Mutations in a nanobody designed against a Flavobacterium DUF5666 protein

The target was a DUF5666 domain-containing protein from Flavobacterium: MKKVLVLLVFFAFAETFAQDTISTKVITNFIGKDKFVKGKVVGVRKSTETNLITLNIDVAFPNNIFSVVVSEKLLNRLKIDYNKLKDKNIVVKGVIVNGKESGGLPSIINPQKFAIVK

The starting nanobody, numbered sequentially like the target: EVQLVESGGGLVRAGGSLRLSCAASLRTPNVNIIPMGWFRQDPGKEREFVAAIGWYGSDTSYPDSVKGRFTISKDNARNAVYLQMNNLKPEDTAVYYCAVRLLNLRAGKITWYWGQGTQVTVSS

Here is the predicted structure of the unmutated complex.
């Protein structure tokens, strides 16, 4: 009984996750919204001044469309080596912003959830 | 409305220098500048990326063909960018276009906008 209920909760949570996940192709439609965003890391840059890691998703500079900005501390807590993130598929959750802290580009900064996916 | 006005092109001998300037006039509400930069185009060829600078940060980008010879800078108060071109070569001969990449929040689009271009000619 409890094991079956736990499986149903996992399945329902996974379905909610999939339905709420957007691609970067529609990112500009969801500025200001809290969303799951999926895509491929195609560029990785670490700032020597702030130690923040910027991940360009799906499209590289100069035509980049969406970035994820994370602290190295957050990635270390997740046991993720940022040097190995290029070409990985990820899903992140957070509010999509477009202000100065994101360089004017649609971005999620310090995401609430961050996962490498297959 | 986006208007980009380039200046500073001209004729220069190989090994010489030029400084290009561009000012942007942005009269459309609800837009973000992402970077500003420069592209160039030879007749019969595709437009080539030359330099860009992030508008809210200091990040710059150059292709290998100009790295170390060209330097981009900006003046945010004037919505302006500058391209210092040193050690010019005949293969740098092109029309140089100022460019700005804008997020249009109303249209939900991220698009490059181009100036009319300024001719740079490098003679042997």
């Amino acid at each position: 009984m409890k094991k079956v209920l736990v499986l149903l909760v996992f399945f329902a949570f996974a379905e909610t996750f999939a339905q709420d996940t957007i691609s970067t192709k529609v990112i500009t439609n969801f500025i200001g919204k809290d969303k799951f965003v999926k895509g491929k890391v195609v560029g990785v840059r670490k700032s020597t001044e702030t130690n923040l890691i910027t991940l360009n998703i799906d499209v590289a500079f100069p035509n980049n469309i969406f970035s994820v900005v994370v602290s190295e501390k957050l990635l270390n807590r997740l046991k993720i080596d940022y040097n190995k993130l290029k070409d990985k598929n990820i899903v992140v959750k957070g509010v999509i912003v477009n202000g100065k802290e994101s360089g004017g580009l649609p971005s999620i900064i310090n995401p609430q959830k961050f996962a490498i996916v297959k | 409305e986006v208007q980009l006005v380039e200046s500073g092109g001209g004729l220069v001998r190989a090994g010489g220098s030029l400084r290009l300037s561009c000012a942007a006039s942005l009269r459309t509400p609800n837009v973000n500048i992402i970077p500003m930069g420069w592209f160039r185009q030879d007749p019969g060829k595709e437009r080539e990326f030359v330099a860009a600078i992030g508008w809210y940060g200091s990040d710059t980008s150059y292709p290998d063909s100009v790295k170390g010879r060209f330097t981009i800078s900006k003046d945010n108060a004037r919505n302006a960018v500058y391209l210092q071109m040193n050690n010019l070569k005949p293969e740098d001969t092109a029309v140089y276009y100022c460019a700005v990449r804008l997020l249009n929040l109303r249209a939900g689009k991220i698009t490059w906008y181009w100036g009319q271009g300024t001719q740079v000619t490098v003679s042997s």

Every structure and binding outcome here was computed from a predicted interface, and none was measured.

Mutant 1. Changing serine 58 to aspartate in CDR2 came out ahead in the prediction. The serine had made no lasting contact, while the aspartate just reached target Arg45. Opposite charges may have helped, although so faint a contact explains little. This became the current lead.

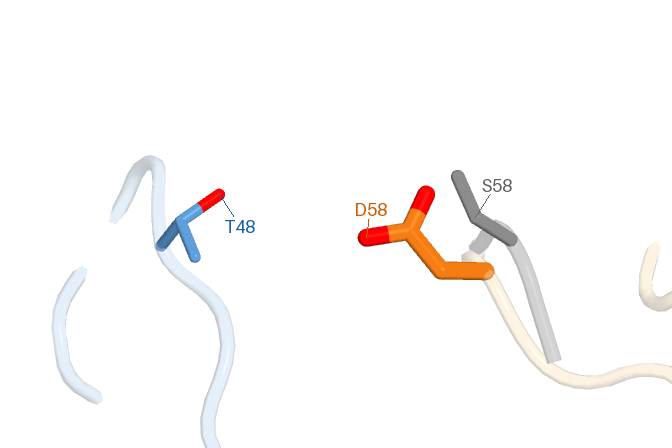
Serine 58 to aspartate near target Thr48, with the old binder overlaid on the new pose, the old side chain gray, the new one orange and the target blue. These views use one predicted model apiece and draw its polar contacts as dashes; a bond that most other predictions lack is treated as absent in the text.

Mutant 2. With arginine 101 to lysine in CDR3, the modelled interface deteriorated sharply. The arginine had hydrogen-bonded to the backbone of target Pro62, Asn63 and Asn64. Lysine only grazed them, and binder Trp112 lost contacts with the same loop. Charge alone was evidently insufficient, perhaps because lysine lacks arginine's broad fan of hydrogen-bond donors.

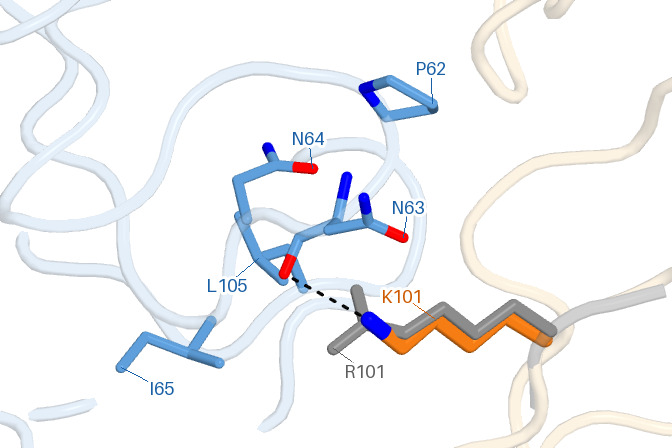
Arginine 101 to lysine beside target Pro62, Asn63 and Asn64.

Mutant 3. Aspartate 58 to methionine with threonine 60 to histidine, both in CDR2, was predicted to be very damaging. Methionine lay against target Lys46 and Ser47, while position 60 still only brushed target Phe61. The pose shifted, and binder Asn32 lost its hydrogen bonds to the backbone of target Asn98 and Gly104. Neither mutation could be blamed alone.

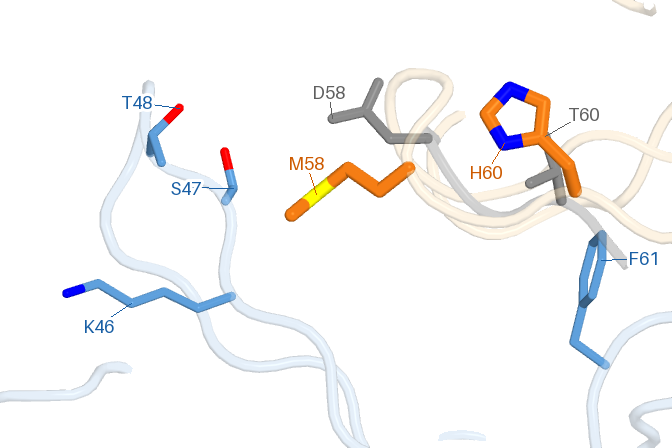
Aspartate 58 to methionine and threonine 60 to histidine, with target Lys46, Ser47, Thr48 and Phe61.

Mutant 4. Asparagine 32 to threonine in CDR1, together with arginine 101 to glycine, fell behind in the prediction. Both original side chains had hydrogen-bonded to target backbone, and neither replacement held a contact. New contacts elsewhere, including binder Pro35 against target Pro62, apparently offered only partial compensation.

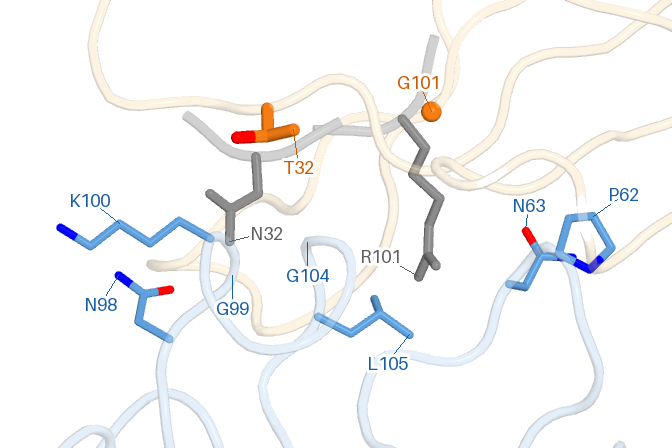
Asparagine 32 to threonine and arginine 101 to glycine, with target Pro62, Asn63, Asn98 and Gly104.

Mutant 5. The modelled interface worsened with valine 31 to glutamine in CDR1. Valine had only skimmed target Lys100, and glutamine found no stable partner. The cost was probably indirect, since the neighbouring binder Asn32 again lost its bonds to target Asn98 and Gly104.

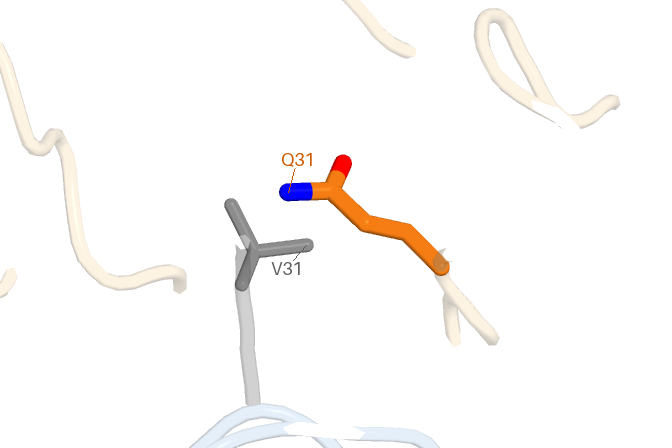
Valine 31 to glutamine, with the old binder overlaid on the new pose and no target residue near enough to draw.

Mutant 6. Isoleucine 34 to leucine in CDR1, with leucine 105 to serine in CDR3, came out far behind in the prediction. Position 34 still rested against target Gly104 and Leu105, and binder position 105 gave up only a glancing contact with target Ile31. These small differences did not explain the loss.

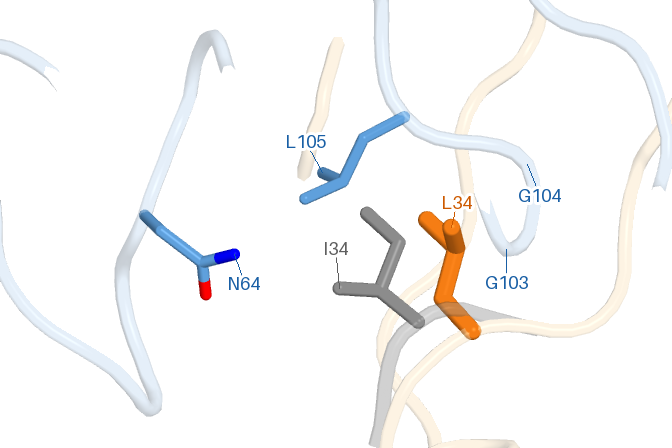
Isoleucine 34 to leucine beside target Gly104 and Leu105.

Mutant 7. Arginine 101 to valine was predicted to be severely damaging, and the binder could not be placed reliably. A short hydrocarbon side chain cannot supply arginine's hydrogen bonds to the target's Pro62–Asn64 loop, which may be why.

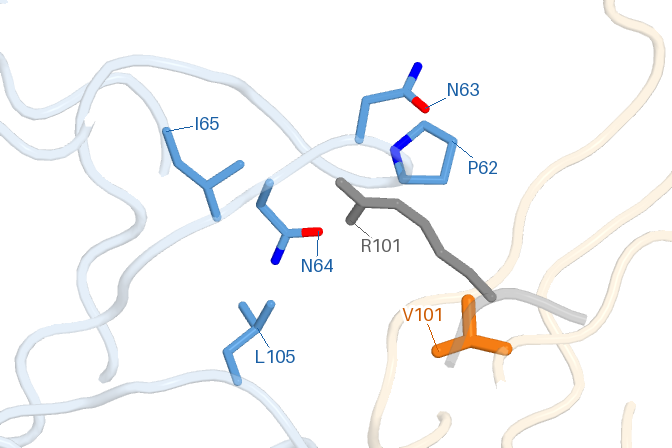
Arginine 101 to valine, overlaid on the earlier design's pose beside target Pro62, Asn63 and Asn64.

Mutant 8. Tyrosine 56 to serine with glycine 57 to asparagine, both in CDR2, improved the modelled interface. Where the tyrosine had leaned on target Gly103, serine hydrogen-bonded to that residue's backbone. Asparagine added light contacts with target Arg45 and Gly103. Small polar groups may suit this exposed backbone, though the credit belonged to the pair. Both joined Asp58 in the current lead.

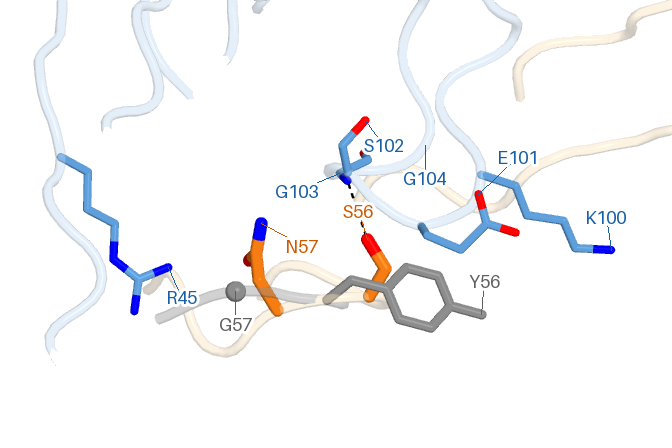
Tyrosine 56 to serine and glycine 57 to asparagine, with target Arg45 and the Lys100–Gly104 loop.

Mutant 9. Serine 56 to lysine with threonine 60 to valine was predicted to be tolerated, with no real gain. Lysine traded the hydrogen bond to target Gly103 for a salt bridge with target Glu101, and position 60 stayed at the fringe of target Phe61. One polar contact seemed to substitute for another, and the current lead stood.

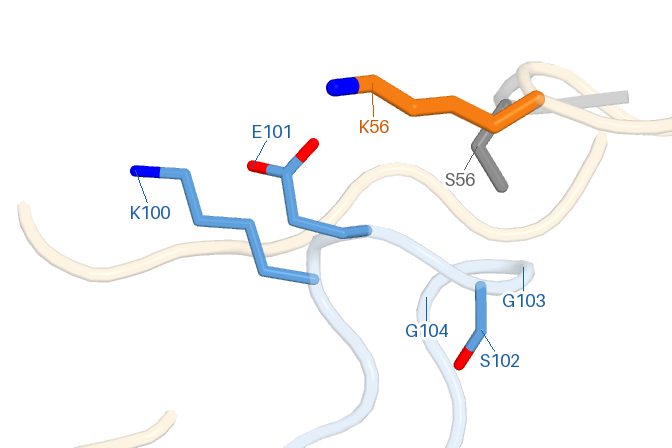
Serine 56 to lysine beside target Glu101 and Gly103.

Mutant 10. Proline 35 to lysine in CDR1, with isoleucine 110 to tyrosine in CDR3, made the modelled interface much worse. Lysine exchanged proline's contact with target Phe61 for a hydrogen bond to target Asn64. Tyrosine kept the contact with target Thr28, added Ile65 and Pro106, and bonded to the Ile65 backbone. However, binder Asn32 and Ile34 lost their packing against target Gly104, so local gains may have come at the expense of CDR1.

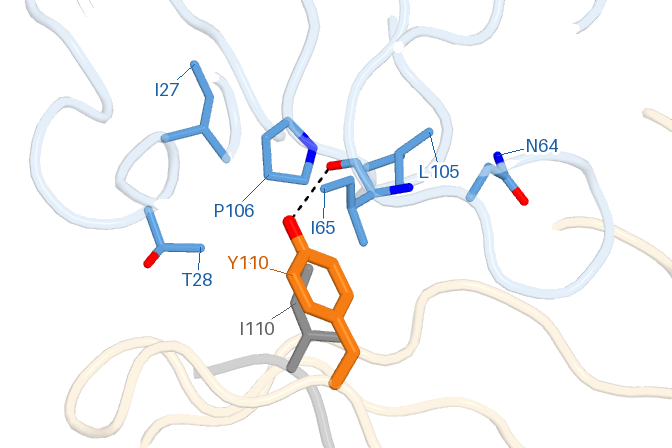
Isoleucine 110 to tyrosine among target Thr28, Ile65 and Pro106.

Mutant 11. Glycine 54 to glutamate in CDR2 came out behind in the prediction. The glycine had sat lightly beside target Phe61, whereas glutamate formed a salt bridge with target Arg45. Binder Ala52 and Asp59 lost contact with target Pro62 and Phe61, respectively, suggesting that a side chain here disturbed the close fit.

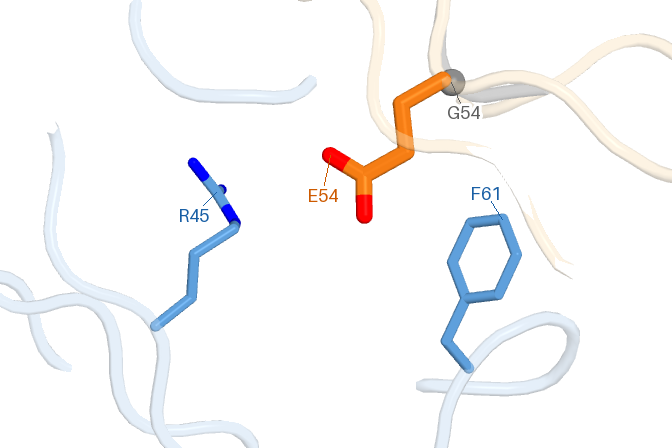
Glycine 54 to glutamate beside target Arg45 and Phe61.

Mutant 12. Glycine 54 to glutamine, with glycine 108 to threonine in CDR3, was predicted to be highly damaging. Glutamine pressed against target Phe61, and threonine kept the backbone bond to target Thr28 while adding a hydrogen bond to target Asn29. But binder Asp59 again left Phe61, and binder Asn32 lost its bond to target Gly104. Either glycine may have provided needed room or flexibility.

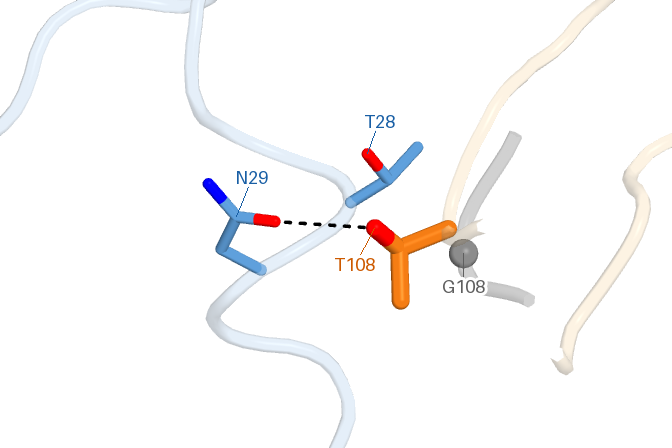
Glycine 108 to threonine beside target Thr28 and Asn29.

Mutant 13. The modelled interface deteriorated greatly with asparagine 57 to glycine and, in CDR3, leucine 103 to isoleucine. Position 57 lost its light contacts, while isoleucine kept target Pro106 and added target Thr28. Binder Asn32, Ser56 and Arg101 each lost a hydrogen bond to target backbone, a plausible cost that could not be assigned to either mutation.

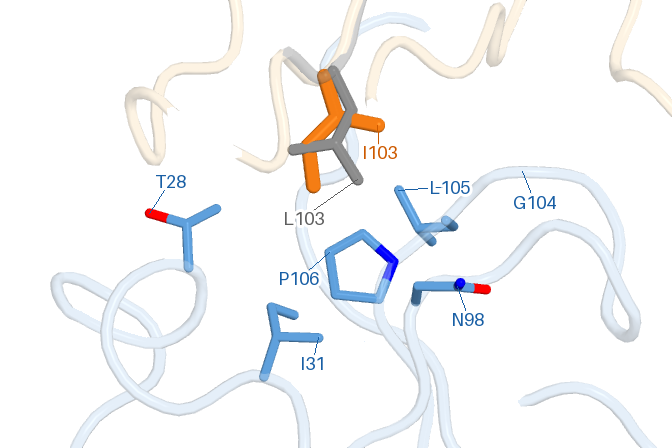
Leucine 103 to isoleucine near target Thr28 and Pro106.

Mutant 14. Proline 35 to tyrosine was predicted to be advantageous. Tyrosine retained proline's contact with target Phe61 and also lay against target Asn64 and hydrogen-bonded to it. A ring with a polar tip seemed well matched to this aromatic and polar pair. Framework residues Phe39 and Phe49 gained contacts with target Pro62 and Phe61, although binder Ser56 exchanged its hydrogen bond for contact with target Lys100. This became the current lead.

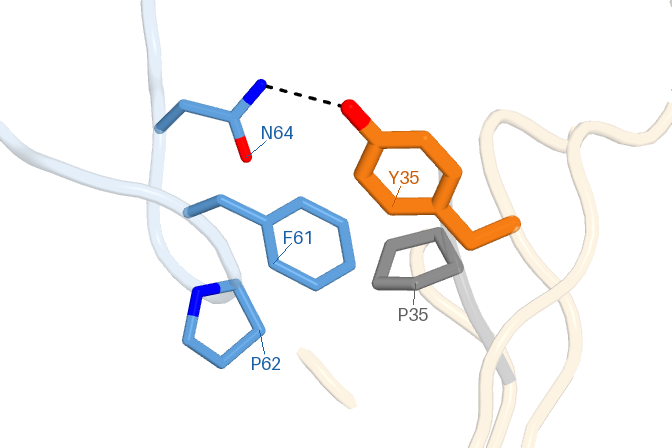
Proline 35 to tyrosine beside target Phe61, Pro62 and Asn64.

Mutant 15. Aspartate 59 to arginine in CDR2 came out level in the prediction and was not carried forward. A salt bridge with target Arg45 gave way to two positive side chains lying together. Arginines can stack, which may have offset the repulsion, or the bridge may have contributed little.

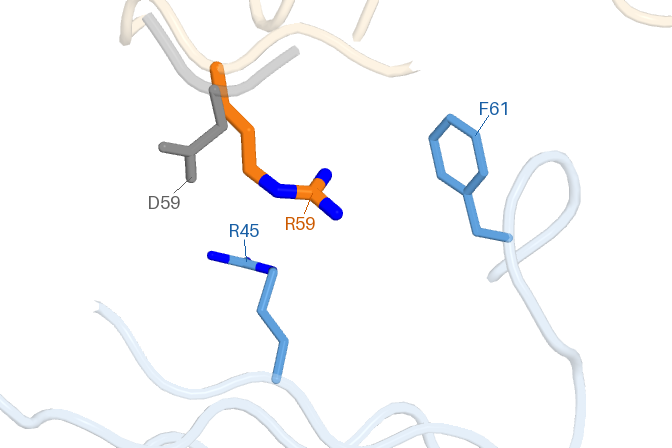
Aspartate 59 to arginine beside target Arg45 and Phe61.

Mutant 16. Tyrosine 35 to arginine fell behind in the prediction. Arginine kept the contact with target Phe61 and the hydrogen bond to Asn64, and added a bond to the Pro62 backbone. It no longer packed against Asn64, however, and binder Trp112 and Asn32 lost their bonds to target Pro62 and Gly104, respectively. The ring probably fitted with less disturbance to its neighbours.

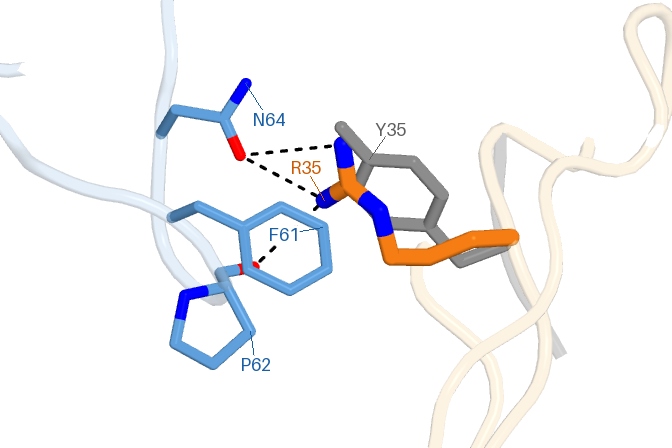
Tyrosine 35 to arginine beside target Phe61, Pro62 and Asn64.

The best design was mutant 14, which combined proline 35 to tyrosine, tyrosine 56 to serine, glycine 57 to asparagine and serine 58 to aspartate. It came out far ahead of the start in the prediction, with a confidently modelled interface.

Its sequence was: EVQLVESGGGLVRAGGSLRLSCAASLRTPNVNIIYMGWFRQDPGKEREFVAAIGWSNDDTSYPDSVKGRFTISKDNARNAVYLQMNNLKPEDTAVYYCAVRLLNLRAGKITWYWGQGTQVTVSS

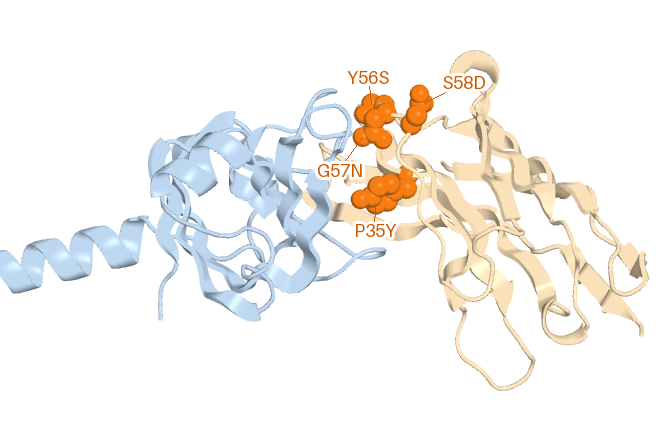
The final complex, with the target pale blue, the binder pale orange and the side chains that differ from the start as orange spheres.

The predictions favored a binder that held two target loops at once. At the target's Phe61–Asn64 loop, they favored arginine at binder position 101 to bond to the backbone and tyrosine at 35, supported by the aromatic Phe39, Phe49 and Trp112. At the target's Asn98–Pro106 loop, the best design used Asn32 for backbone hydrogen bonds and Ile34 and Leu103 for nonpolar contact. Binder Gly108 and Ile110 held target Thr28 alongside.

In CDR2, the predictions favored polar residues at 56 and 57 and aspartate at 58, while the charge at 59 mattered little. They disfavored replacing Arg101, adding a large side chain at 54, and mutations that loosened Asn32, even when those mutations made new contacts of their own.